# Substitutions in a nanobody against a Cytophagales STAS/SEC14 domain-containing protein

Target, a STAS/SEC14 domain-containing protein (possibly one domain of it): MTVLKRTSGINFVKIEHCKNTNTVITKWQGYCPHDNIMEGMQAGLTVLKSSKAKRWIMDTEMMEGSLSDSLSWLIKIWLPAARYAGLETMAFVTSRNIFTELSTKEYAIKSNKTGNEHFLSLEDAKRWIVKQ

Starting nanobody: QVQLQESGGGLVQAGGSLRLSCAASEHISGIKTVGWFRQAPGKEREFVAAIRSVGGSTYYADSVKGRFTISRDNAKRTQYLQMSSLKPEDTAVYYCAASDFNFFWFYEEVYNYWGQGTQVTVSS

The predicted pose of the binder on its target:
């Protein structure tokens, strides 16, 4: 397990390899500016390479804000590196902010706009990702 | 190399319907998502629709939701985009695409295989 911290000392992401599903799991919390996203995603790639995992879960349940400021970097820089390292499948656990403001139907509509599979719980994401 | 080929484009009046087809020149193993993109004159290429190989879930851009339907025919290794209630703003070159990823499917960078495009023109 790897934990990254802000300068305040508060954890912004926890990174682990779930051996049972052979999945890298990044658990984000609080507001994560672009620099935090880059740092966390690069640390996750190190774990992906060492574990030889092909699956990644972005657990954003406790994350505030969105990945909007980081999408260009994720698509153009991080994704090619992740593909080279063997990543094949990704899933998201829904941010609490979105869940508390939206019904399950509204959540499904909104998650379609990100181009990723979203789940209400980490366990649902784990169950889904091993079937891919 | 593997090539994707679109067909079925053409001129149609507003309110009309058209079905685009996309066939692969040979089997592509490991494909997890197939999709359609379009590019209107003077605009960037944009996502239209996608369908996943596992489970068959479908996804649509807001501008086409309810009017377009993406589907696959496994026996023919062909995918389709059924377009209904066409509008002049649907005028574009339509591209089919395929990806070995099942994430970020709204973004063209994820797609490994592309067709050369077919023109759809919707007259008023």
């Amino acid at each position: 397990m790897t934990v990254l911290k802000r300068t305040s000392g508060i954890n912004f992401v926890k990174i682990e390899h779930c051996k049972n599903t052979n999945t890298v799991i990044t658990k984000w919390q609080g507001y994560c500016p672009h620099d935090n996203i880059m740092e966390g995603m690069q640390a996750g790639l190190t774990v992906l390479k060492s574990s030889k995992a092909k699956r990644w879960i972005m657990d954003t349940e406790m994350m505030e804000g969105s990945l909007s400021d980081s999408l260009s970097w994720l698509i153009k820089i991080w994704l090619p590196a992740a593909r080279y390292a063997g990543l094949e499948t990704m899933a998201f656990v829904t941010s609490r902010n979105i869940f508390t403001e939206l019904s399950t139907k509204e959540y499904a509509i909104k998650s379609n706009k990100t181009g990723n599979e979203h789940f209400l719980s980490l366990e649902d994401a784990k169950r889904w990702i091993v079937k891919q | 190399q593997v090539q994707l080929q679109e067909s079925g484009g053409g001129l149609v009046q507003a309110g009309g319907s058209l079905r685009l087809s996309c066939a692969a020149s040979e089997h592509i193993s490991g494909i997890k998502t197939v999709g359609w993109f379009r590019q209107a004159p003077g605009k960037e290429r944009e996502f239209v629709a996608a369908i996943r190989s596992v489970g068959g879930s479908t996804y649509y851009a807001d501008s086409v939701k309810g009017r377009f339907t993406i589907s696959r025919d496994n026996a023919k290794r062909t995918q389709y985009l059924q377009m209904s209630s066409l509008k002049p703003e649907d005028t574009a070159v339509y591209y089919c695409a395929a990806s070995d990823f099942n994430f970020f499917w709204f973004y063209e960078e994820v797609y490994n295989y592309w067709g050369q495009g077919t023109q759809v023109t919707v007259s008023s």

The site combined a helical patch (target Ile75, Leu79 and Arg83), a loop and strand at Leu87 to Met90, and a stretch from Asn112 to Glu117. The nanobody reached all of these with CDR3, while CDR1 and CDR2 supplied salt bridges to target Glu88 and Glu117, respectively. Numbering is sequential along each chain rather than by an antibody scheme.

All structures and changes in binding were computed, not measured in the lab. Each variant was made from, and compared with, the working design, meaning the best one up to that point. Substitutions are always in the binder.

## Asn112→Gln

Asn112→Gln left predicted affinity about the same. This CDR3 asparagine only grazed target Arg83, whereas the longer glutamine rested against it. The added reach brought no clear benefit in this background, and the starting nanobody remained the working design.

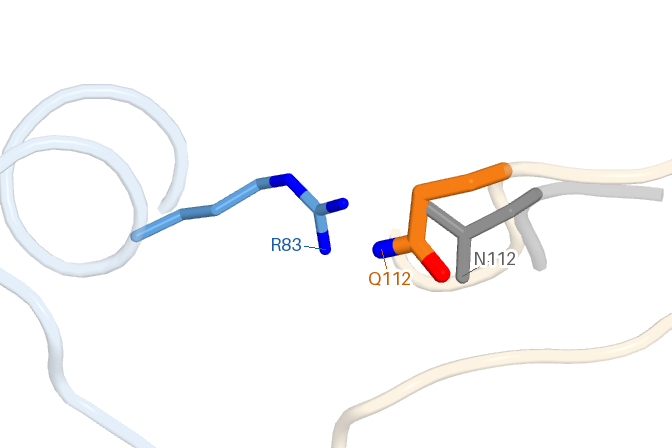
Binder Asn112→Gln beside target Arg83, with the old side chain gray, the new one orange and the target blue. Here and below, any dashes link polar atoms that lie close in one sampled model; only those that persist from model to model count as bonds in the text.

## Phe106→Ser + Asn112→Trp

Phe106→Ser + Asn112→Trp underperformed in silico and was dropped. In CDR3, Phe106 had lain across target Asn112, Lys113, Thr114 and Gly115; serine offered just a hydrogen bond to the Lys113 backbone. The new tryptophan leaned on target Arg83. Losing the phenyl ring's broad coverage was a plausible cost, although neither substitution was tested alone.

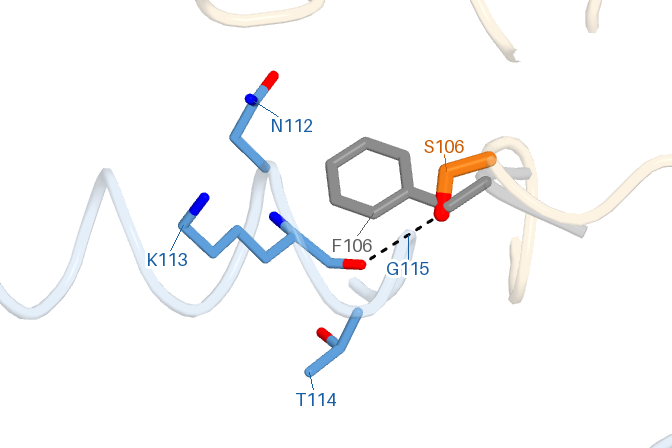
Phe106→Ser with target Asn112, Lys113, Thr114 and Gly115.

## Phe101→Asn

Phe101→Asn was predicted to destabilize the complex severely. The CDR3 phenylalanine had sat against target Leu79 and Arg83, and without it the nanobody could not be placed reliably. A small polar amide is probably a poor replacement for a ring that can cover both a leucine and the hydrocarbon stem of an arginine. Phe101 stayed.

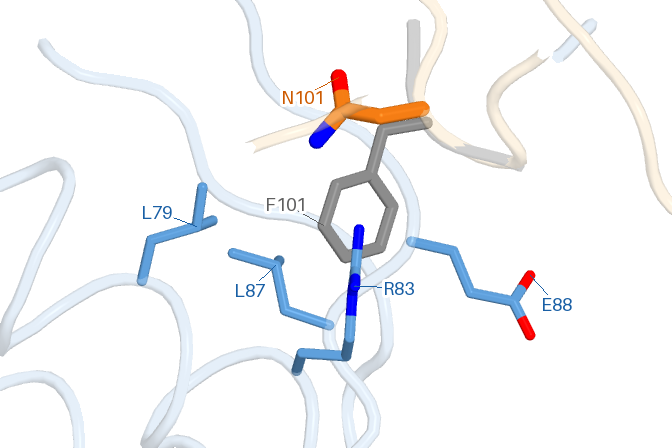
Phe101→Asn laid onto the working design's pose, with target Leu79, Arg83, Leu87 and Glu88.

## Arg52→His + Asn102→Gln

Predicted affinity decreased sharply with Arg52→His + Asn102→Gln, and the pair was discarded. Arg52 in CDR2 had formed a salt bridge with target Glu117 and touched Trp128, while Asn102 in CDR3 lay against target Thr89. No dependable arrangement emerged for the variant. Histidine, shorter and mostly neutral, would be unlikely to preserve the salt bridge, but the longer glutamine may also have fitted badly.

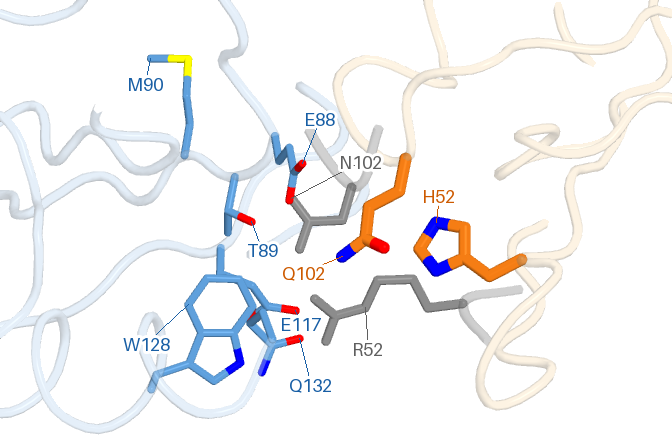
Arg52→His + Asn102→Gln with target Glu88, Thr89, Met90, Glu117 and Trp128.

## Phe103→Trp + Phe106→Trp

Phe103→Trp + Phe106→Trp was predicted to impair binding, so both CDR3 phenylalanines stayed. Phe103 had nestled among target Leu79, Leu87, Thr89 and Met90, and Phe106 had covered the target loop around Lys113. The variant's binding mode was uncertain. One or both indole rings may have been too bulky, even though aromatic character was preserved.

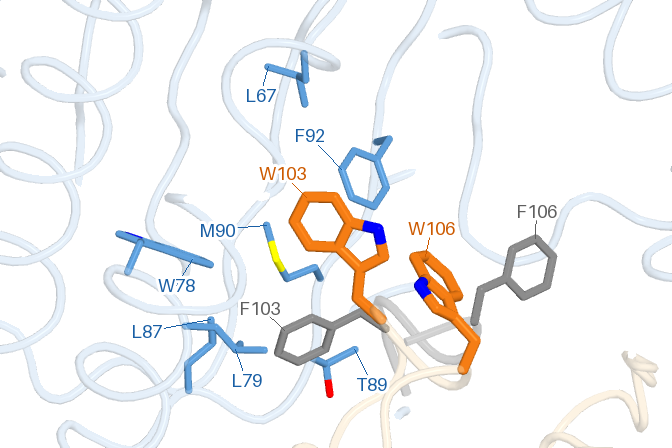
Phe103→Trp + Phe106→Trp with target Trp78, Leu79, Leu87, Thr89 and Met90.

## Asn102→Thr + Phe104→Leu

The variant carrying Asn102→Thr + Phe104→Leu underperformed badly in silico and was set aside. Binder Asn102 had contacted target Thr89. Its CDR3 neighbor Phe104 had met target Ile75 and Asn116, with its backbone hydrogen-bonded to Gly115 and Asn116. Leucine lacks the flat ring and threonine branches close to the backbone, so either might have disturbed this segment, but there was no trustworthy structure to check.

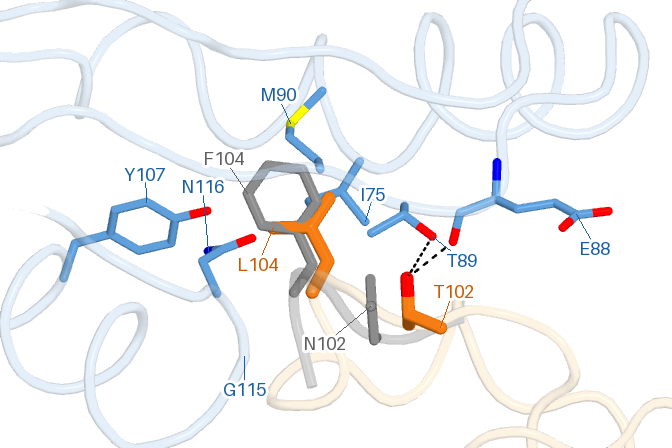
Asn102→Thr + Phe104→Leu with target Ile75, Thr89, Gly115 and Asn116.

## Arg52→Lys + Asn102→Ala

Arg52→Lys + Asn102→Ala was predicted to impair binding greatly and was not kept. The nanobody again had no well-defined position. Lysine retained the charge that suited target Glu117 but lacked arginine's flat guanidinium group, and alanine removed the amide beside target Thr89. Either charge alone was insufficient at binder position 52, or Asn102 mattered in its own right, or both.

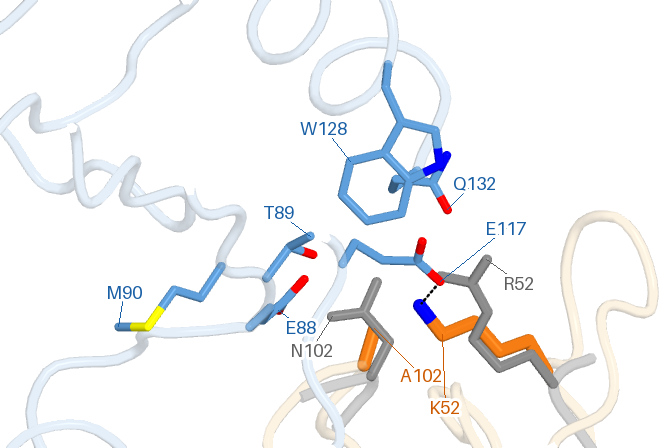
Arg52→Lys + Asn102→Ala with target Glu88, Thr89, Met90, Glu117 and Trp128.

## Asp100→Asn + Trp105→Ile

Asp100→Asn + Trp105→Ile was predicted to stabilize the complex, and this CDR3 pair entered the working design. Asn100 gave up the aspartate's salt bridge to target Arg83 and only brushed Glu88. Ile105 kept the backbone hydrogen bond and packing with target Gly115 but lost the tryptophan's contacts with Asn116 and Glu117. Binder Phe101 also came away from target Leu79.

These losses did not explain the gain. A β-branched isoleucine might favor the extended backbone that pairs with target Gly115, but neither substitution could be credited separately.

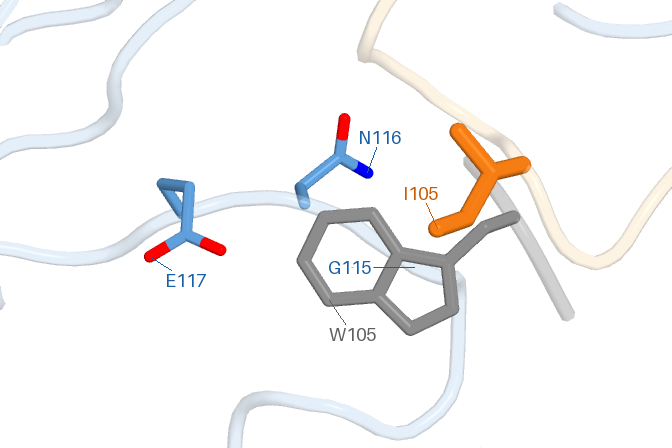
Trp105→Ile with target Gly115, Asn116 and Glu117.

## Lys32→His + Tyr111→His

With Lys32→His + Tyr111→His, predicted affinity decreased steeply, and the working design stood. Lys32 in CDR1 had rested against target Glu88, while histidine only skimmed Glu88 and Thr89. Neither residue at CDR3 position 111 made a lasting target contact.

Other contacts shifted. Binder Asn100 gained a hydrogen bond to target Arg83 and binder Phe101 reached target Leu79 and Met90, but binder Phe103 lost target Leu79, Leu87 and Glu88. One possible reading is that Tyr111 helped hold CDR3 in shape.

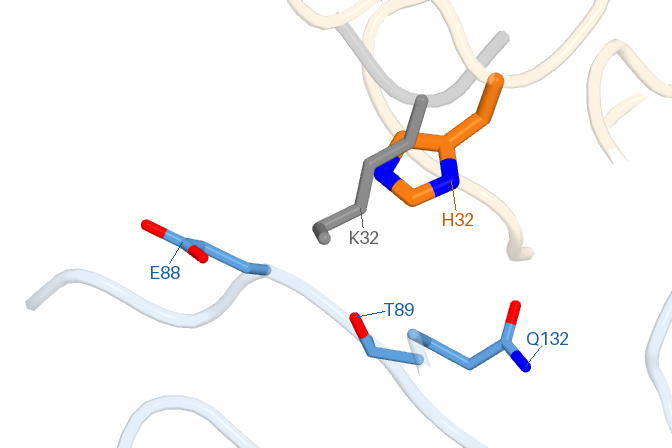
Lys32→His with target Glu88, Thr89 and Gln132.

## Tyr107→Ala

Tyr107→Ala made little difference to predicted binding and was not adopted. The CDR3 tyrosine had contacted target Ile75 and Thr114, and alanine still reached Ile75. The ring and its contact with Thr114 therefore seemed to contribute little, a reminder that a large interface residue is not necessarily an anchor.

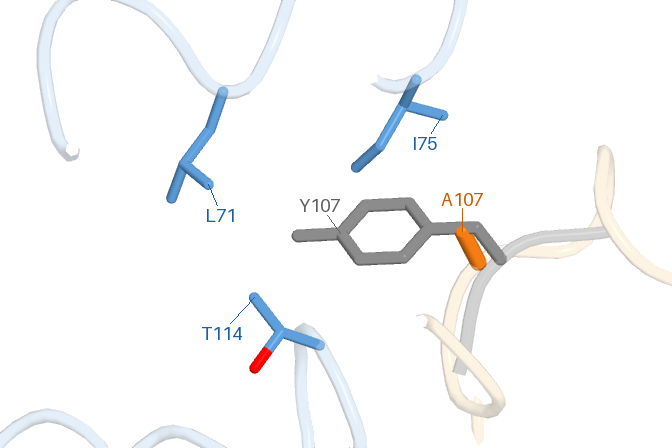
Binder Tyr107→Ala with target Leu71, Ile75 and Thr114.

## Asn100→Ser + Tyr111→Lys

Asn100→Ser + Tyr111→Lys was predicted to destabilize the complex strongly and was rejected. Binder Asn100 had been only marginally in contact with target Glu88, and Tyr111 had no consistent target partner, yet the variant could not be positioned with confidence. Direct contacts did not account for this; a charged lysine may have removed internal support for CDR3.

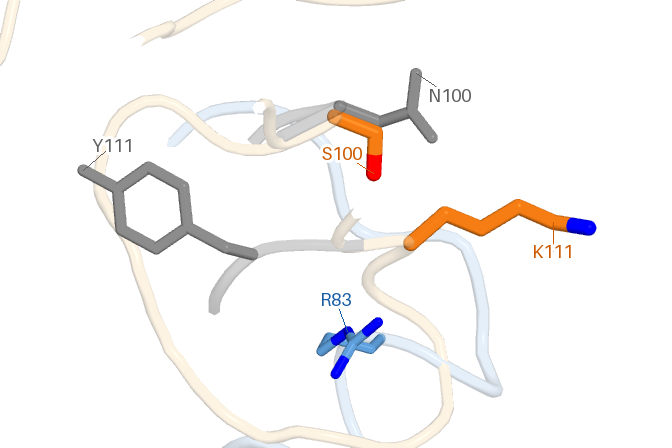
Asn100→Ser + Tyr111→Lys laid onto the working design's pose, with target Arg83.

## Asn102→Phe + Tyr111→Ile

In silico, Asn102→Phe + Tyr111→Ile underperformed by a wide margin and was discarded. In the working design, Asn102 lay against target Thr89, paired its backbone with that of Glu88 and hydrogen-bonded to the backbone of Met90. Phenylalanine cannot make that last bond and needs more room. The variant's geometry was unresolved, however, and the loss of binder Tyr111 could also have been responsible.

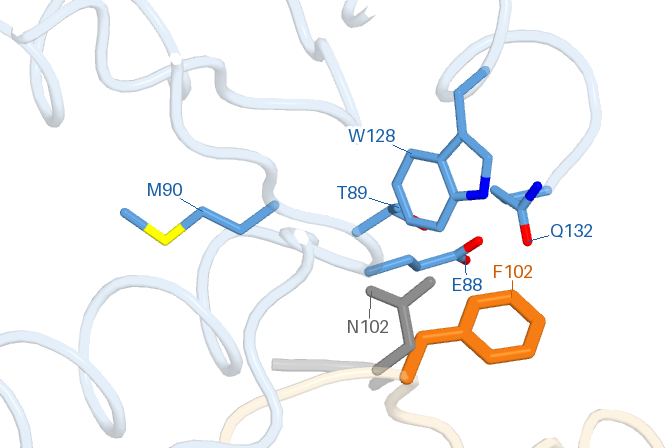
Asn102→Phe with target Glu88, Thr89, Met90, Trp128 and Gln132.

## Phe104→Gly

Phe104→Gly was predicted to impair binding, so the phenylalanine remained. It had contacted target Ile75, Thr114 and Asn116 and made backbone hydrogen bonds to Gly115 and Asn116. Glycine kept only glancing contact with Ile75 and Asn116. Since even the backbone bonds disappeared, the side chain probably helped hold the main chain in register.

Farther away, binder Tyr59 traded its hydrogen bond to target Glu117 for contact with Gly115, and binder Phe103 lost target Leu87 and Glu88. New contacts from binder Asn100 and Phe101 to target Arg83 and Leu79, respectively, apparently did not compensate.

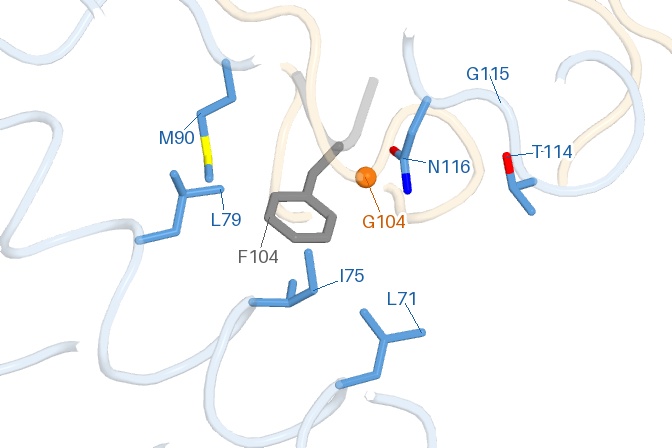
Phe104→Gly with target Ile75, Thr114, Gly115 and Asn116.

## Ile105→Leu + Tyr111→Gln

A large decrease in predicted affinity followed Ile105→Leu + Tyr111→Gln, and neither was carried forward. Binder Ile105 had paired with the backbone of target Gly115, and the variant gave no convincing bound arrangement. Losing β-branching may have mattered. However, every variant that replaced binder Tyr111 fared much worse, which suggested an indirect structural role, though it was never changed alone.

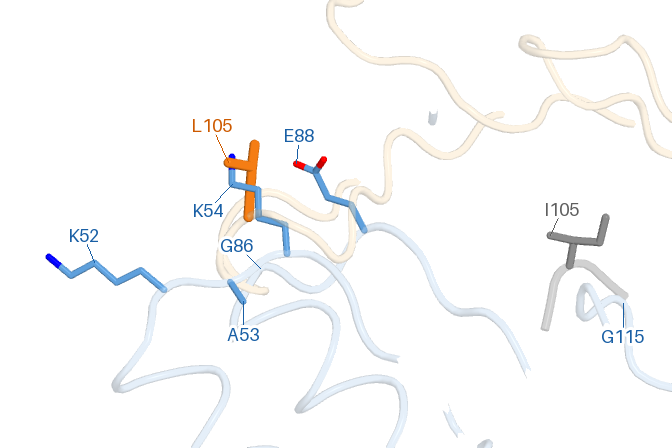
Ile105→Leu laid onto the working design's pose, with target residues including Glu88 and Gly115.

## Phe103→Leu + Tyr107→Val

Phe103→Leu + Tyr107→Val was predicted to impair binding severely and was dropped. Binder Phe103 had sat between target Leu79 and the Leu87 to Met90 segment, while binder Tyr107 had met target Ile75 and Thr114. The variant's placement was unreliable. Because alanine had been tolerated at 107, poorer filling by leucine at 103 was the likelier cause, although valine could have had its own cost.

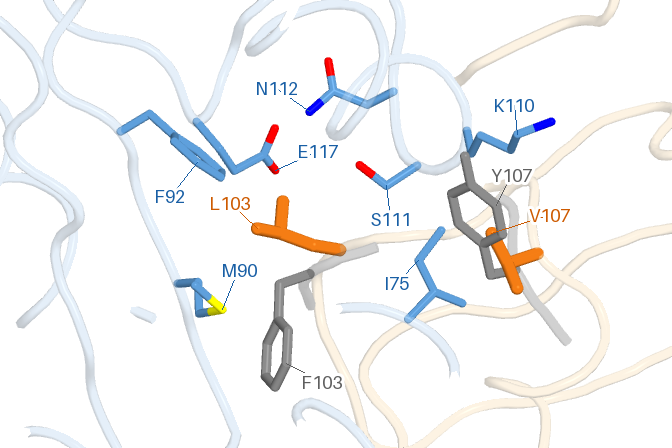
Phe103→Leu + Tyr107→Val with target Ile75, Met90, Phe92 and Glu117.

## Asn112→Gln with Asn100 and Ile105 in place

Predicted affinity increased when Asn112→Gln was made in this background, and it joined the working design. Where asparagine had scarcely reached target Arg83, glutamine both lay against it and formed a hydrogen bond. That bond had been absent when the same substitution was neutral, so its value seemed to depend on the rest of CDR3.

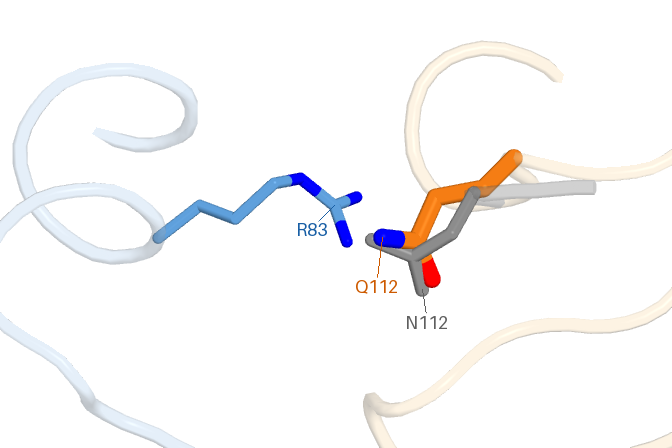
Binder Asn112→Gln with target Arg83.

## Lys32→His + Val110→Ala

Lys32→His + Val110→Ala outperformed the working design in silico and was kept. Lys32 had simply rested against target Glu88, whereas histidine hydrogen-bonded to it and contacted Thr89. In CDR3, Ala110 lost valine's contact with target Leu79 but retained the backbone hydrogen bond to Arg83. Binder Phe101 no longer touched target Glu88.

Neither substitution was isolated. Still, His32 had fared very poorly alongside Tyr111→His, and the contrast pointed to the loss of tyrosine as the likelier problem there.

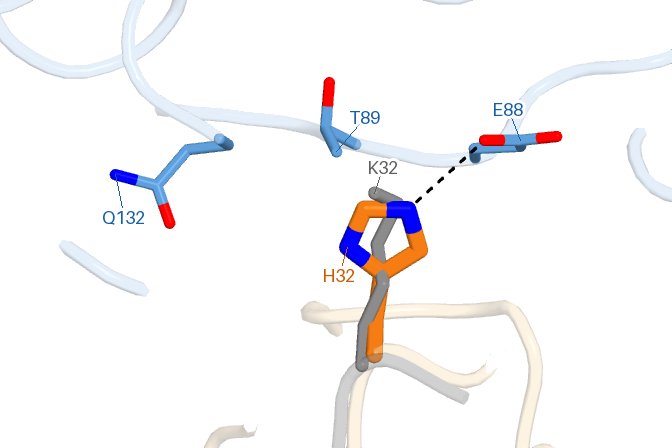
Lys32→His with target Glu88, Thr89 and Gln132.

## The resulting design and what the target wants

The best design carried Lys32→His + Asp100→Asn + Trp105→Ile + Val110→Ala + Asn112→Gln. It was predicted to bind far better than the starting nanobody, with a confidently modelled interface.

Final sequence: QVQLQESGGGLVQAGGSLRLSCAASEHISGIHTVGWFRQAPGKEREFVAAIRSVGGSTYYADSVKGRFTISRDNAKRTQYLQMSSLKPEDTAVYYCAASNFNFFIFYEEAYQYWGQGTQVTVSS

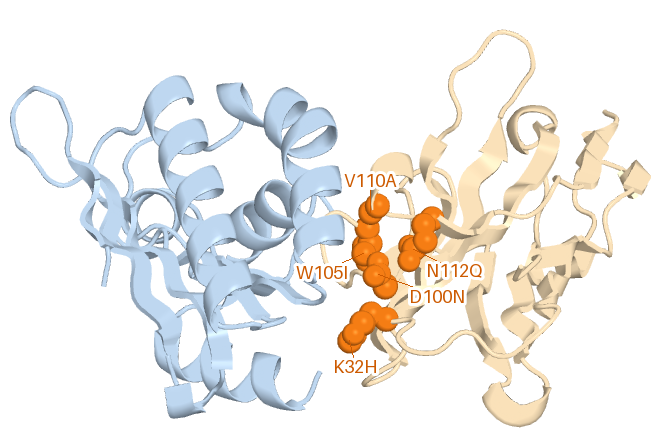
The final complex, with the target pale blue, the binder pale orange and side chains that differ from the start as orange spheres.

The predictions favored a phenylalanine-rich CDR3. Single substitutions supported binder Phe101, against target Leu79 and Arg83, and binder Phe104, against target Ile75 and Asn116. Paired substitutions also argued for keeping Phe103 near target Leu87 and Met90, and Phe106 over the target's Lys113 loop. The ring of binder Tyr107 appeared dispensable.

Around this core, the favored designs hydrogen-bonded to the target's backbone through Asn102 and the main chain of Ile105, the latter introduced along with a neutral Asn100. They also matched the target's charged residues: binder Arg52 and Tyr59 met Glu117, binder His32 met Glu88, and binder Glu109 met Lys76. Target Arg83 was engaged by the backbone at binder Glu109 and the small Ala110, and by Gln112, which kept its packing but not its hydrogen bond in the final model.

The predictions disfavored shrinking the core phenylalanines or enlarging Phe103 and Phe106 together. They also disfavored every pair that replaced binder Arg52, Asn102 or Tyr111, so these are best retained, including the tyrosine that made no steady contact with the target.